# Shaping a nanobody against a DUF1292 protein

A lone tryptophan sits in a loop of the target, a DUF1292 domain-containing protein from Paenibacillaceae. Lysines precede it, and a helical surface rich in aspartate and glutamate completes most of the binding site.

Target sequence: MSVSITEAAMRRDAEGNYVGRTVFTLEGHAAHYEITFFSKKGKEWDYSLSFAGESGNEEQILELDAKLEEDDELFDRLLDAALDAEESDS

Starting nanobody (VHH): ELQLVESGGGLVQAGGSLTVSCAASGFTFSSAYMGWSRQAPGKERELVAYITNRGLTDYEDTVKGRFTISRDNAKNTLYLQMNSLKPEDTAMYYCARIRSYTLTPSYWGQGTQVTVSG

Predicted complex (target, then binder):
Amino acid sequence: MSVSITEAAMRRDAEGNYVGRTVFTLEGHAAHYEITFFSKKGKEWDYSLSFAGESGNEEQILELDAKLEEDDELFDRLLDAALDAEESDS
Amino acid sequence: ELQLVESGGGLVQAGGSLTVSCAASGFTFSSAYMGWSRQAPGKERELVAYITNRGLTDYEDTVKGRFTISRDNAKNTLYLQMNSLKPEDTAMYYCARIRSYTLTPSYWGQGTQVTVSG
Repeated sequence: MSVSITEAAMRRDAEGNYVGRTVFTLEGHAAHYEITFFSKKGKEWDYSLSFAGESGNEEQILELDAKLEEDDELFDRLLDAALDAEESDS
Repeated sequence: ELQLVESGGGLVQAGGSLTVSCAASGFTFSSAYMGWSRQAPGKERELVAYITNRGLTDYEDTVKGRFTISRDNAKNTLYLQMNSLKPEDTAMYYCARIRSYTLTPSYWGQGTQVTVSG
């Protein structure tokens, strides 16, 4: 599955939590996707997947959500992009 | 294909030190969380330490201050330096790829035996 990352960011909120965001497209998917990341210490991450902007194919986003739980390489690349964006800004 | 190959295990006296290594291939090592699990006879496998793709670490309480996990992304190699070893550290030590959102191992090597006597 070919992934193209179009935006990435990581910030600290008022309580010092990490809040990250990676926007990406996938080959064969019409929609742009947004994954958001949250961590208190930068070690354990929660995520949320949604369409970036306009809604797309609901079956495809459900398939992608399931894939994120099984495809370590895909998840790692999306998280790493957000983390790299924080360091690049410093 | 994903491979994790541990080495460096052996017999060591209580109070001694030992470094185990793990050669990794078949995935983007620099982006992955990595860790060491161990399994003592008759016990469940437990995560002993992990290191994030950014070099942040965490340790199980019983090894904190004695064990140091590190990584060399240029060599695709994970290390565990074990100091002040105790007989209860005796176990098969497994290199593991860690899922960053659950902090649970997703893949293990075949392991290297560490035996602490005395």

Every structure was computed, and each effect rests on a prediction model's assessment of the interface, not on measurement. Residues are numbered sequentially along each chain, not by an antibody scheme. All mutations were in the binder's three binding loops, CDR1 to CDR3, and each design was made from the best so far, called the parent.

## 1. Thr52→Asn, Leu56→Lys, Leu103→Thr

This design was predicted to bind far worse than the start and had no reliable pose. Binder Thr52 and Leu56 in CDR2 had rested against target Lys43, and Leu103 in CDR3 against target Glu44. The new lysine may have repelled Lys43, though no mutation was tested separately.

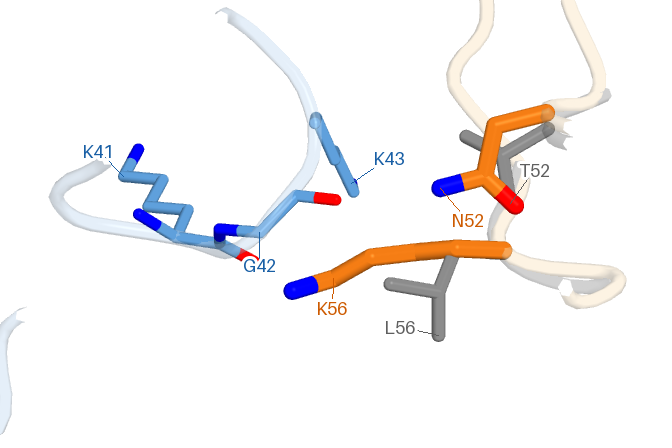
Leu56→Lys and Thr52→Asn overlaid on the parent's pose near target Lys41, Gly42 and Lys43, with old side chains gray, new ones orange and target residues blue. Each close-up shows one of several predicted models, with close polar atoms joined by dashes; some don't hold up in repeat predictions, and the text doesn't count them.

## 2. Arg97→Asn

One CDR3 mutation made predicted binding far worse. Arg97 had lain against target Asp72 and formed salt bridges with Glu73 and Asp76. Short, neutral asparagine probably could not hold this acidic cluster, and no dependable pose remained.

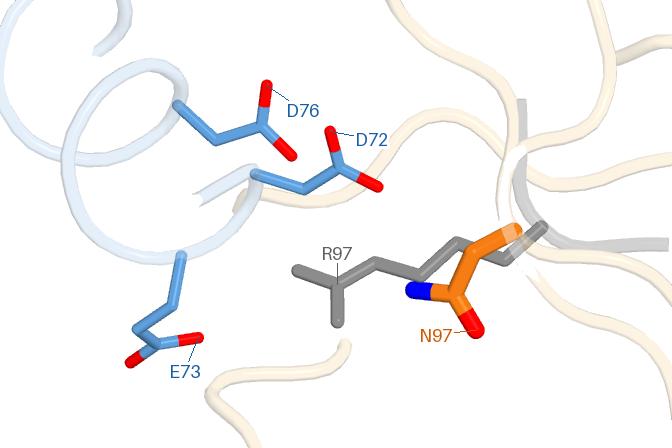
Arg97→Asn with target Asp72, Glu73 and Asp76.

## 3. Ser106→Thr

Predicted binding was about the same, so the parent stayed. Both side chains hydrogen-bonded from CDR3 to target Asp72, suggesting that the extra methyl group left the hydroxyl undisturbed.

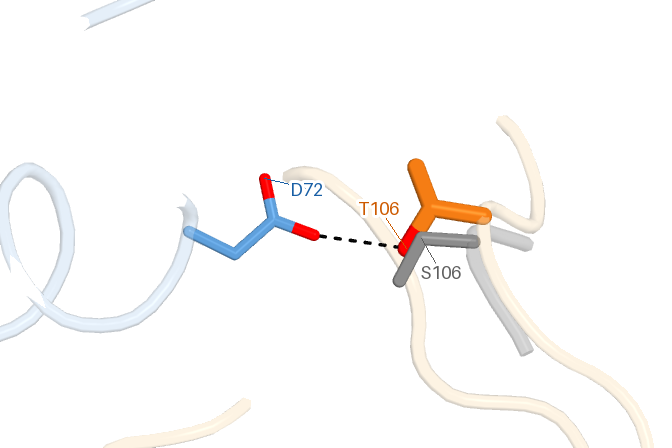
Ser106→Thr beside target Asp72.

## 4. Tyr101→Ser

This design was predicted to bind better and became the parent. The CDR3 tyrosine had contacted target Tyr47, Glu69 and Phe75; serine kept both aromatic partners. Binder Arg99 gained contact with target Glu69 and a hydrogen bond to the Leu68 backbone. Removing the ring may have let the loop settle more closely.

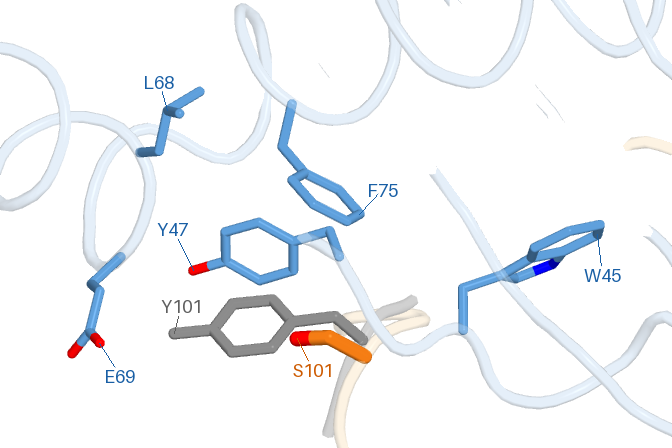
Tyr101→Ser among target Trp45, Tyr47, Leu68, Glu69 and Phe75.

## 5. Arg99→Tyr

With tyrosine at this CDR3 position, the nanobody was predicted to bind worse. The ring lay against target Glu69, Asp72 and Phe75, but arginine's salt bridge to Asp72 was gone. Binder Arg97 switched a salt bridge from target Glu73 to Asp72, and binder Thr28 lost its bonds to Glu73. These losses apparently outweighed a new hydrogen bond from binder Ser101 to the target's Trp45 backbone.

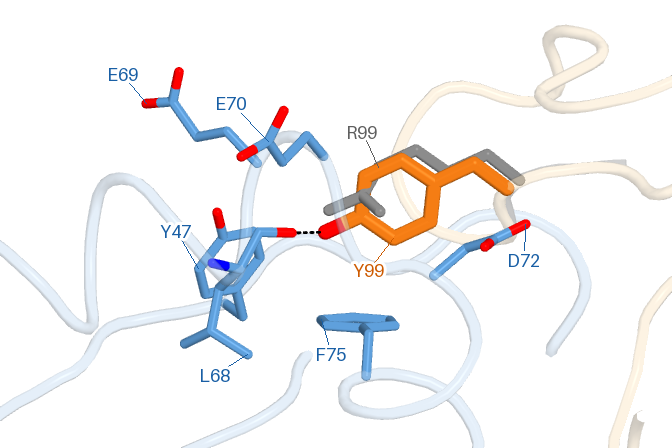
Arg99→Tyr near target Leu68, Glu69, Asp72 and Phe75.

## 6. Phe27→His, Thr28→Lys, Thr102→His

The combination was predicted to bind worse. In CDR1, position 27 lost a marginal contact with target Glu73, and position 28 lost two hydrogen bonds to it. Lys28 also brought positive charge near target Arg77, a plausible penalty. In CDR3, His102 gained a hydrogen bond to target Glu69 and Arg99 reached target Phe75, seemingly without compensating.

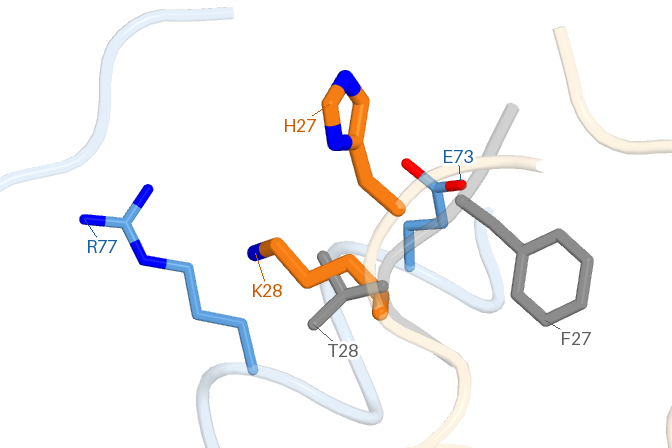
Thr28→Lys and Phe27→His with target Glu73 and Arg77.

## 7. Ser31→Arg, Leu56→Ile

The pair left predicted binding essentially unchanged and was not kept. In CDR1, Arg31 replaced a hydrogen bond to target Asp80 with a salt bridge but approached the positive target Arg77. Ile56 still touched target Lys43, while the backbone of binder Thr57 lost its hydrogen bond to that lysine. Gains and losses may have cancelled.

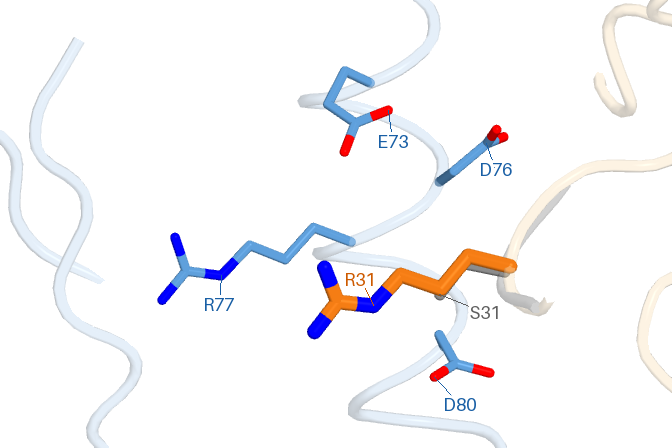
Ser31→Arg among target Glu73, Asp76, Arg77 and Asp80.

## 8. Thr104→Glu

This design was predicted to bind about as well as the parent, which stayed. Neither residue at this CDR3 position made lasting contact with the target, probably explaining the tolerance for negative charge.

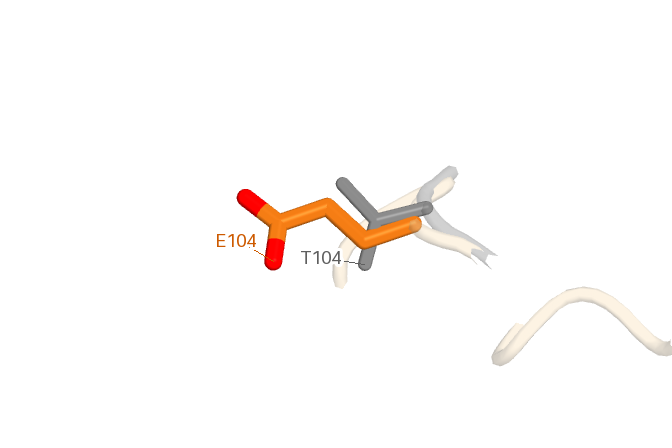
Thr104→Glu, with no target residue near enough to draw.

## 9. Phe27→Arg, Ser31→Arg, Tyr33→Trp

Far worse binding was predicted for these CDR1 mutations, with no trustworthy pose. Phe27 had grazed target Glu73, and Ser31 had contacted target Asp76 and Asp80. Tyr33 had leaned on target Lys43 and hydrogen-bonded to Trp45 and the Gly42 and Lys43 backbones. Bulkier tryptophan lacks tyrosine's hydroxyl, making it a plausible but unproven cause.

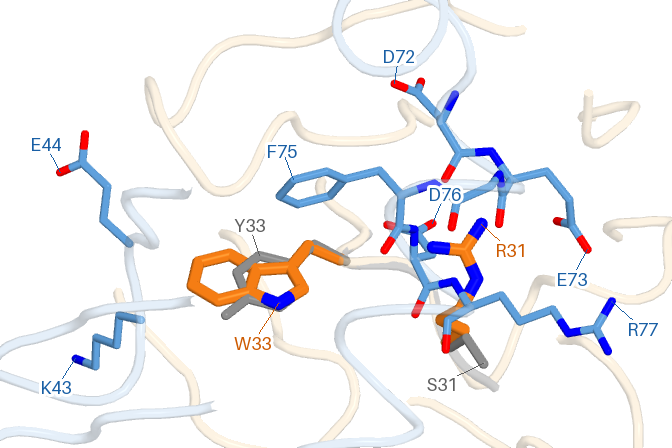
Ser31→Arg and Tyr33→Trp overlaid on the parent's pose near target Lys43, Glu44, Asp76 and Arg77.

## 10. Phe27→Arg, Thr52→Tyr, Leu56→Tyr

This design too was predicted to bind far worse and could not be placed reliably. Binder Thr52 and Leu56 had both touched target Lys43, where two rings may have caused crowding. Arg27, shared with design 9, was another suspect.

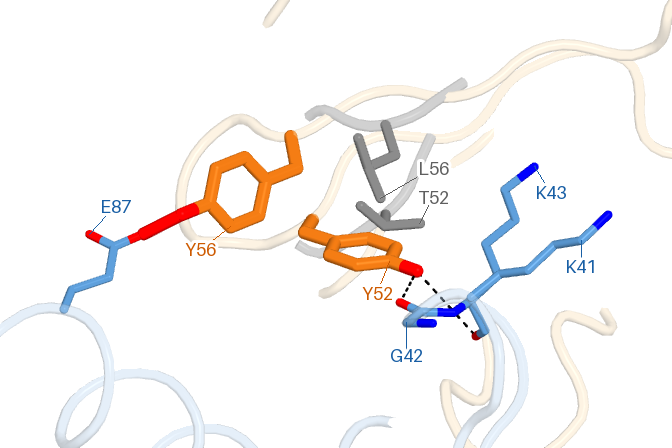
Leu56→Tyr and Thr52→Tyr with target Lys41, Gly42, Lys43 and Glu87.

## 11. Tyr33→Trp, Thr102→Val, Leu103→Pro

Predicted binding was again far worse, and the pose was uncertain. Tyrosine's hydrogen bonds to the target loop were presumably lost. Binder Leu103 had contacted target Glu44, which binder Thr102 only brushed; proline restricts the backbone and may have distorted CDR3.

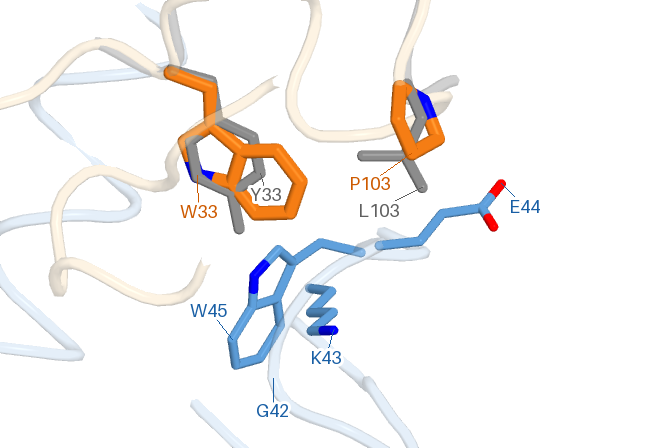
Tyr33→Trp and Leu103→Pro overlaid on the parent's pose beside target Gly42 through Trp45.

## 12. Leu56→Val

The valine variant was predicted to bind worse. It still touched target Lys43, but binder Thr57 lost its backbone bond to that residue, as in design 7. Valine and isoleucine both branch next to the backbone, which may disturb this bond; Arg31 could have masked the cost earlier.

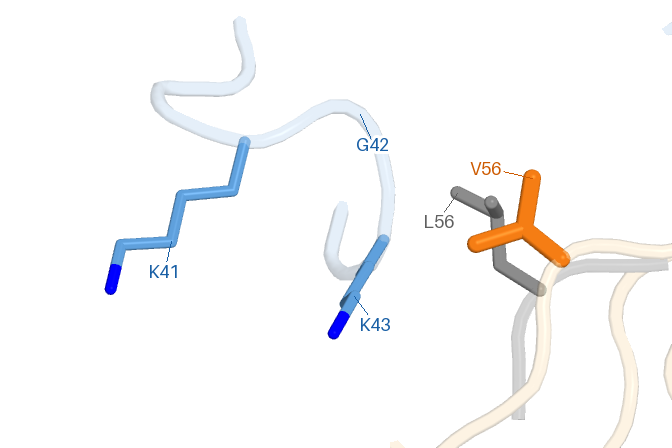
Leu56→Val beside target Lys41, Gly42 and Lys43.

## 13. Ser31→Asp, Arg97→Lys

These mutations gave far worse predicted binding and no convincing pose. Asp31 put negative charge where serine had met target Asp76 and Asp80. Lys97 kept its charge but lacked arginine's broad guanidinium group, which can bridge several carboxylates. Either change could have been responsible.

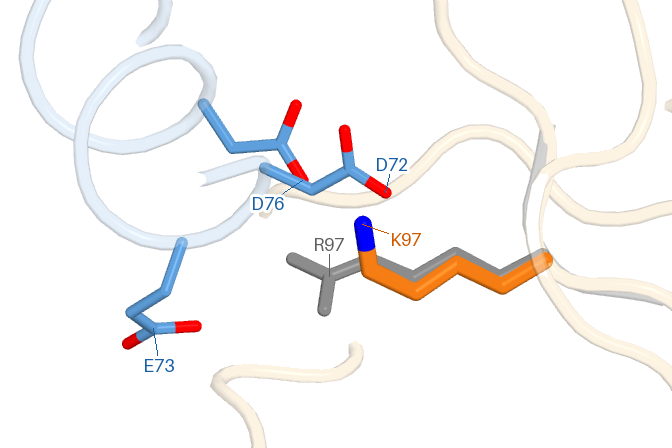
Arg97→Lys overlaid on the parent's pose near target Asp72, Glu73 and Asp76.

## 14. Phe27→Leu, Ser31→Asn, Thr104→Glu

Better binding was predicted, and all three mutations were carried forward. Leu27 still only grazed target Glu73, Asn31 touched target Asp76 and Asp80 without serine's hydrogen bond, and Glu104 made no lasting contact.

Binder Arg97 added a salt bridge to target Asp72 and packing against Glu73, which may have helped. Binder Arg99 moved its hydrogen bond from the target's Leu68 backbone to that of Glu69, losing its packing there, and binder Asn53 lost its bond to target Asp80. Since Thr104→Glu alone had been neutral, the CDR1 pair seemed the likelier source of the gain.

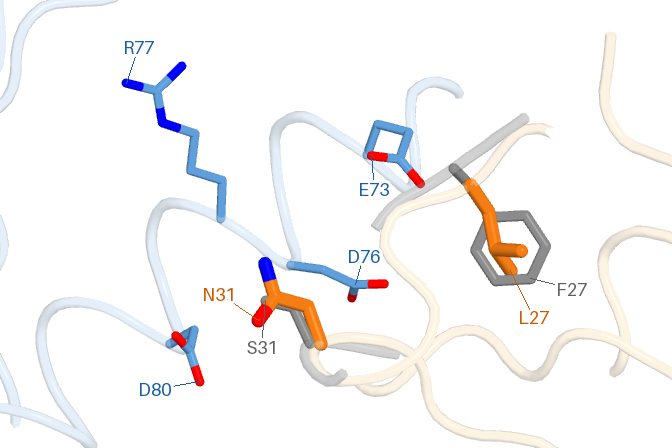
Ser31→Asn and Phe27→Leu with target Glu73, Asp76, Arg77 and Asp80.

## 15. Arg99→Glu, Ser100→Arg

This CDR3 variant was predicted to bind far worse and lacked a reliable pose. Arg99 had paired with target Asp72, so reversing its charge probably caused repulsion. A bulky Arg100 may also have disrupted the backbone-to-backbone hydrogen bond with target Trp45.

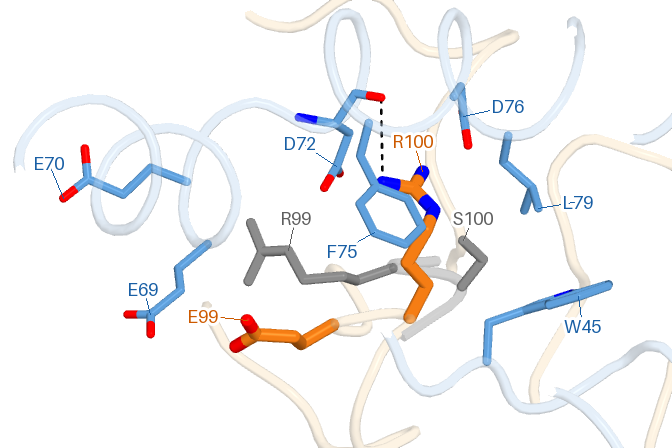
Ser100→Arg and Arg99→Glu near target Trp45, Glu69, Asp72 and Phe75.

## 16. Asn53→Ser, Thr102→Asn

The design was predicted to bind better and replaced the parent. In CDR2, position 53 lost a faint contact with target Asp80 and kept one with Leu83. In CDR3, position 102 still only brushed target Glu44. These contacts did not explain the gain.

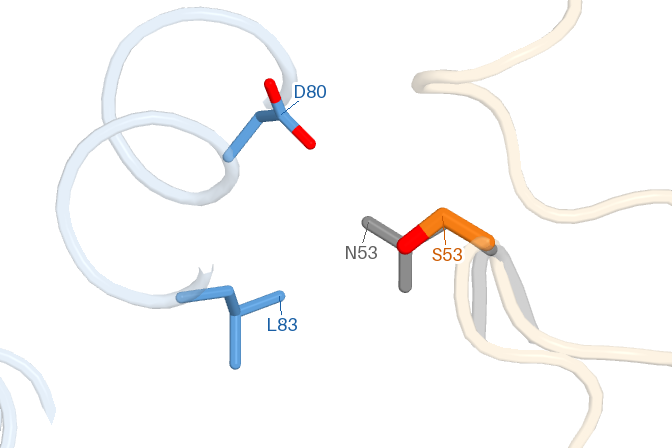
Asn53→Ser near target Asp80 and Leu83.

## 17. Tyr50→Trp, Arg54→Tyr, Asn102→Tyr

Predicted binding became far worse, with no dependable pose. Arg54 in CDR2 had formed salt bridges with target Asp80, Asp84 and Glu87 while lying against Leu83. Losing that network was the likeliest cause, although larger rings at binder positions 50 and 102 might have crowded target Lys43 and Glu44, previously touched only lightly.

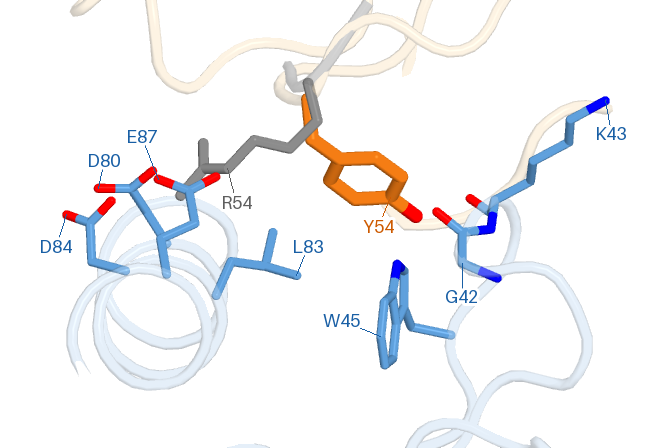
Arg54→Tyr overlaid on the parent's pose near target Asp80, Leu83, Asp84 and Glu87.

## The best design and what the target wants

Design 16 was the best overall, with a confidently modelled interface and far better predicted binding than the start. It carried Phe27→Leu, Ser31→Asn, Asn53→Ser, Tyr101→Ser, Thr102→Asn and Thr104→Glu.

Final sequence: ELQLVESGGGLVQAGGSLTVSCAASGLTFSNAYMGWSRQAPGKERELVAYITSRGLTDYEDTVKGRFTISRDNAKNTLYLQMNSLKPEDTAMYYCARIRSSNLEPSYWGQGTQVTVSG

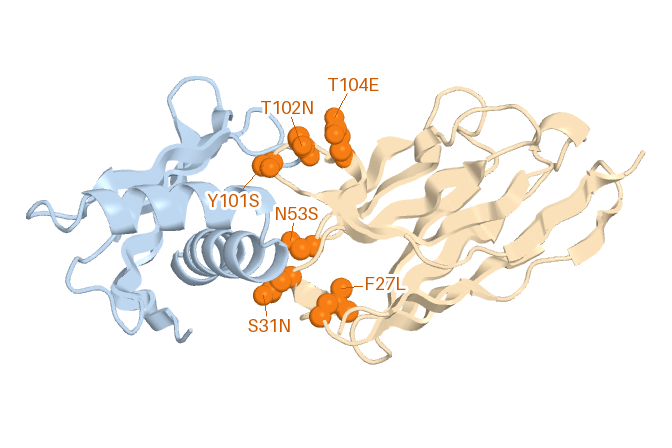
The final complex, with the target pale blue, the binder pale orange and side chains that differ from the start as orange spheres.

The predictions favored three binder arginines facing the acidic helical surface: Arg54 for target Asp80, Asp84 and Glu87; Arg97 for target Asp72, Glu73 and Asp76; and Arg99 for target Asp72. Hydroxyl-bearing side chains at binder positions 28 and 106 added hydrogen bonds to target Glu73 and Asp72, respectively.

Around target Lys43, they favored keeping binder Tyr33, Thr52 and Leu56, supported by the Thr57 backbone and an Asp58 salt bridge. Binder Tyr33 and the Ser100 backbone held target Trp45, while a small serine at binder position 101 suited target Tyr47 and Phe75.

The predictions disfavored replacing the arginines or shortening Leu56 to valine. Judging only from combined mutations, they also argued against like charges near target Lys43, Arg77 or Asp80, and against bulkier rings beside the target's tryptophan loop.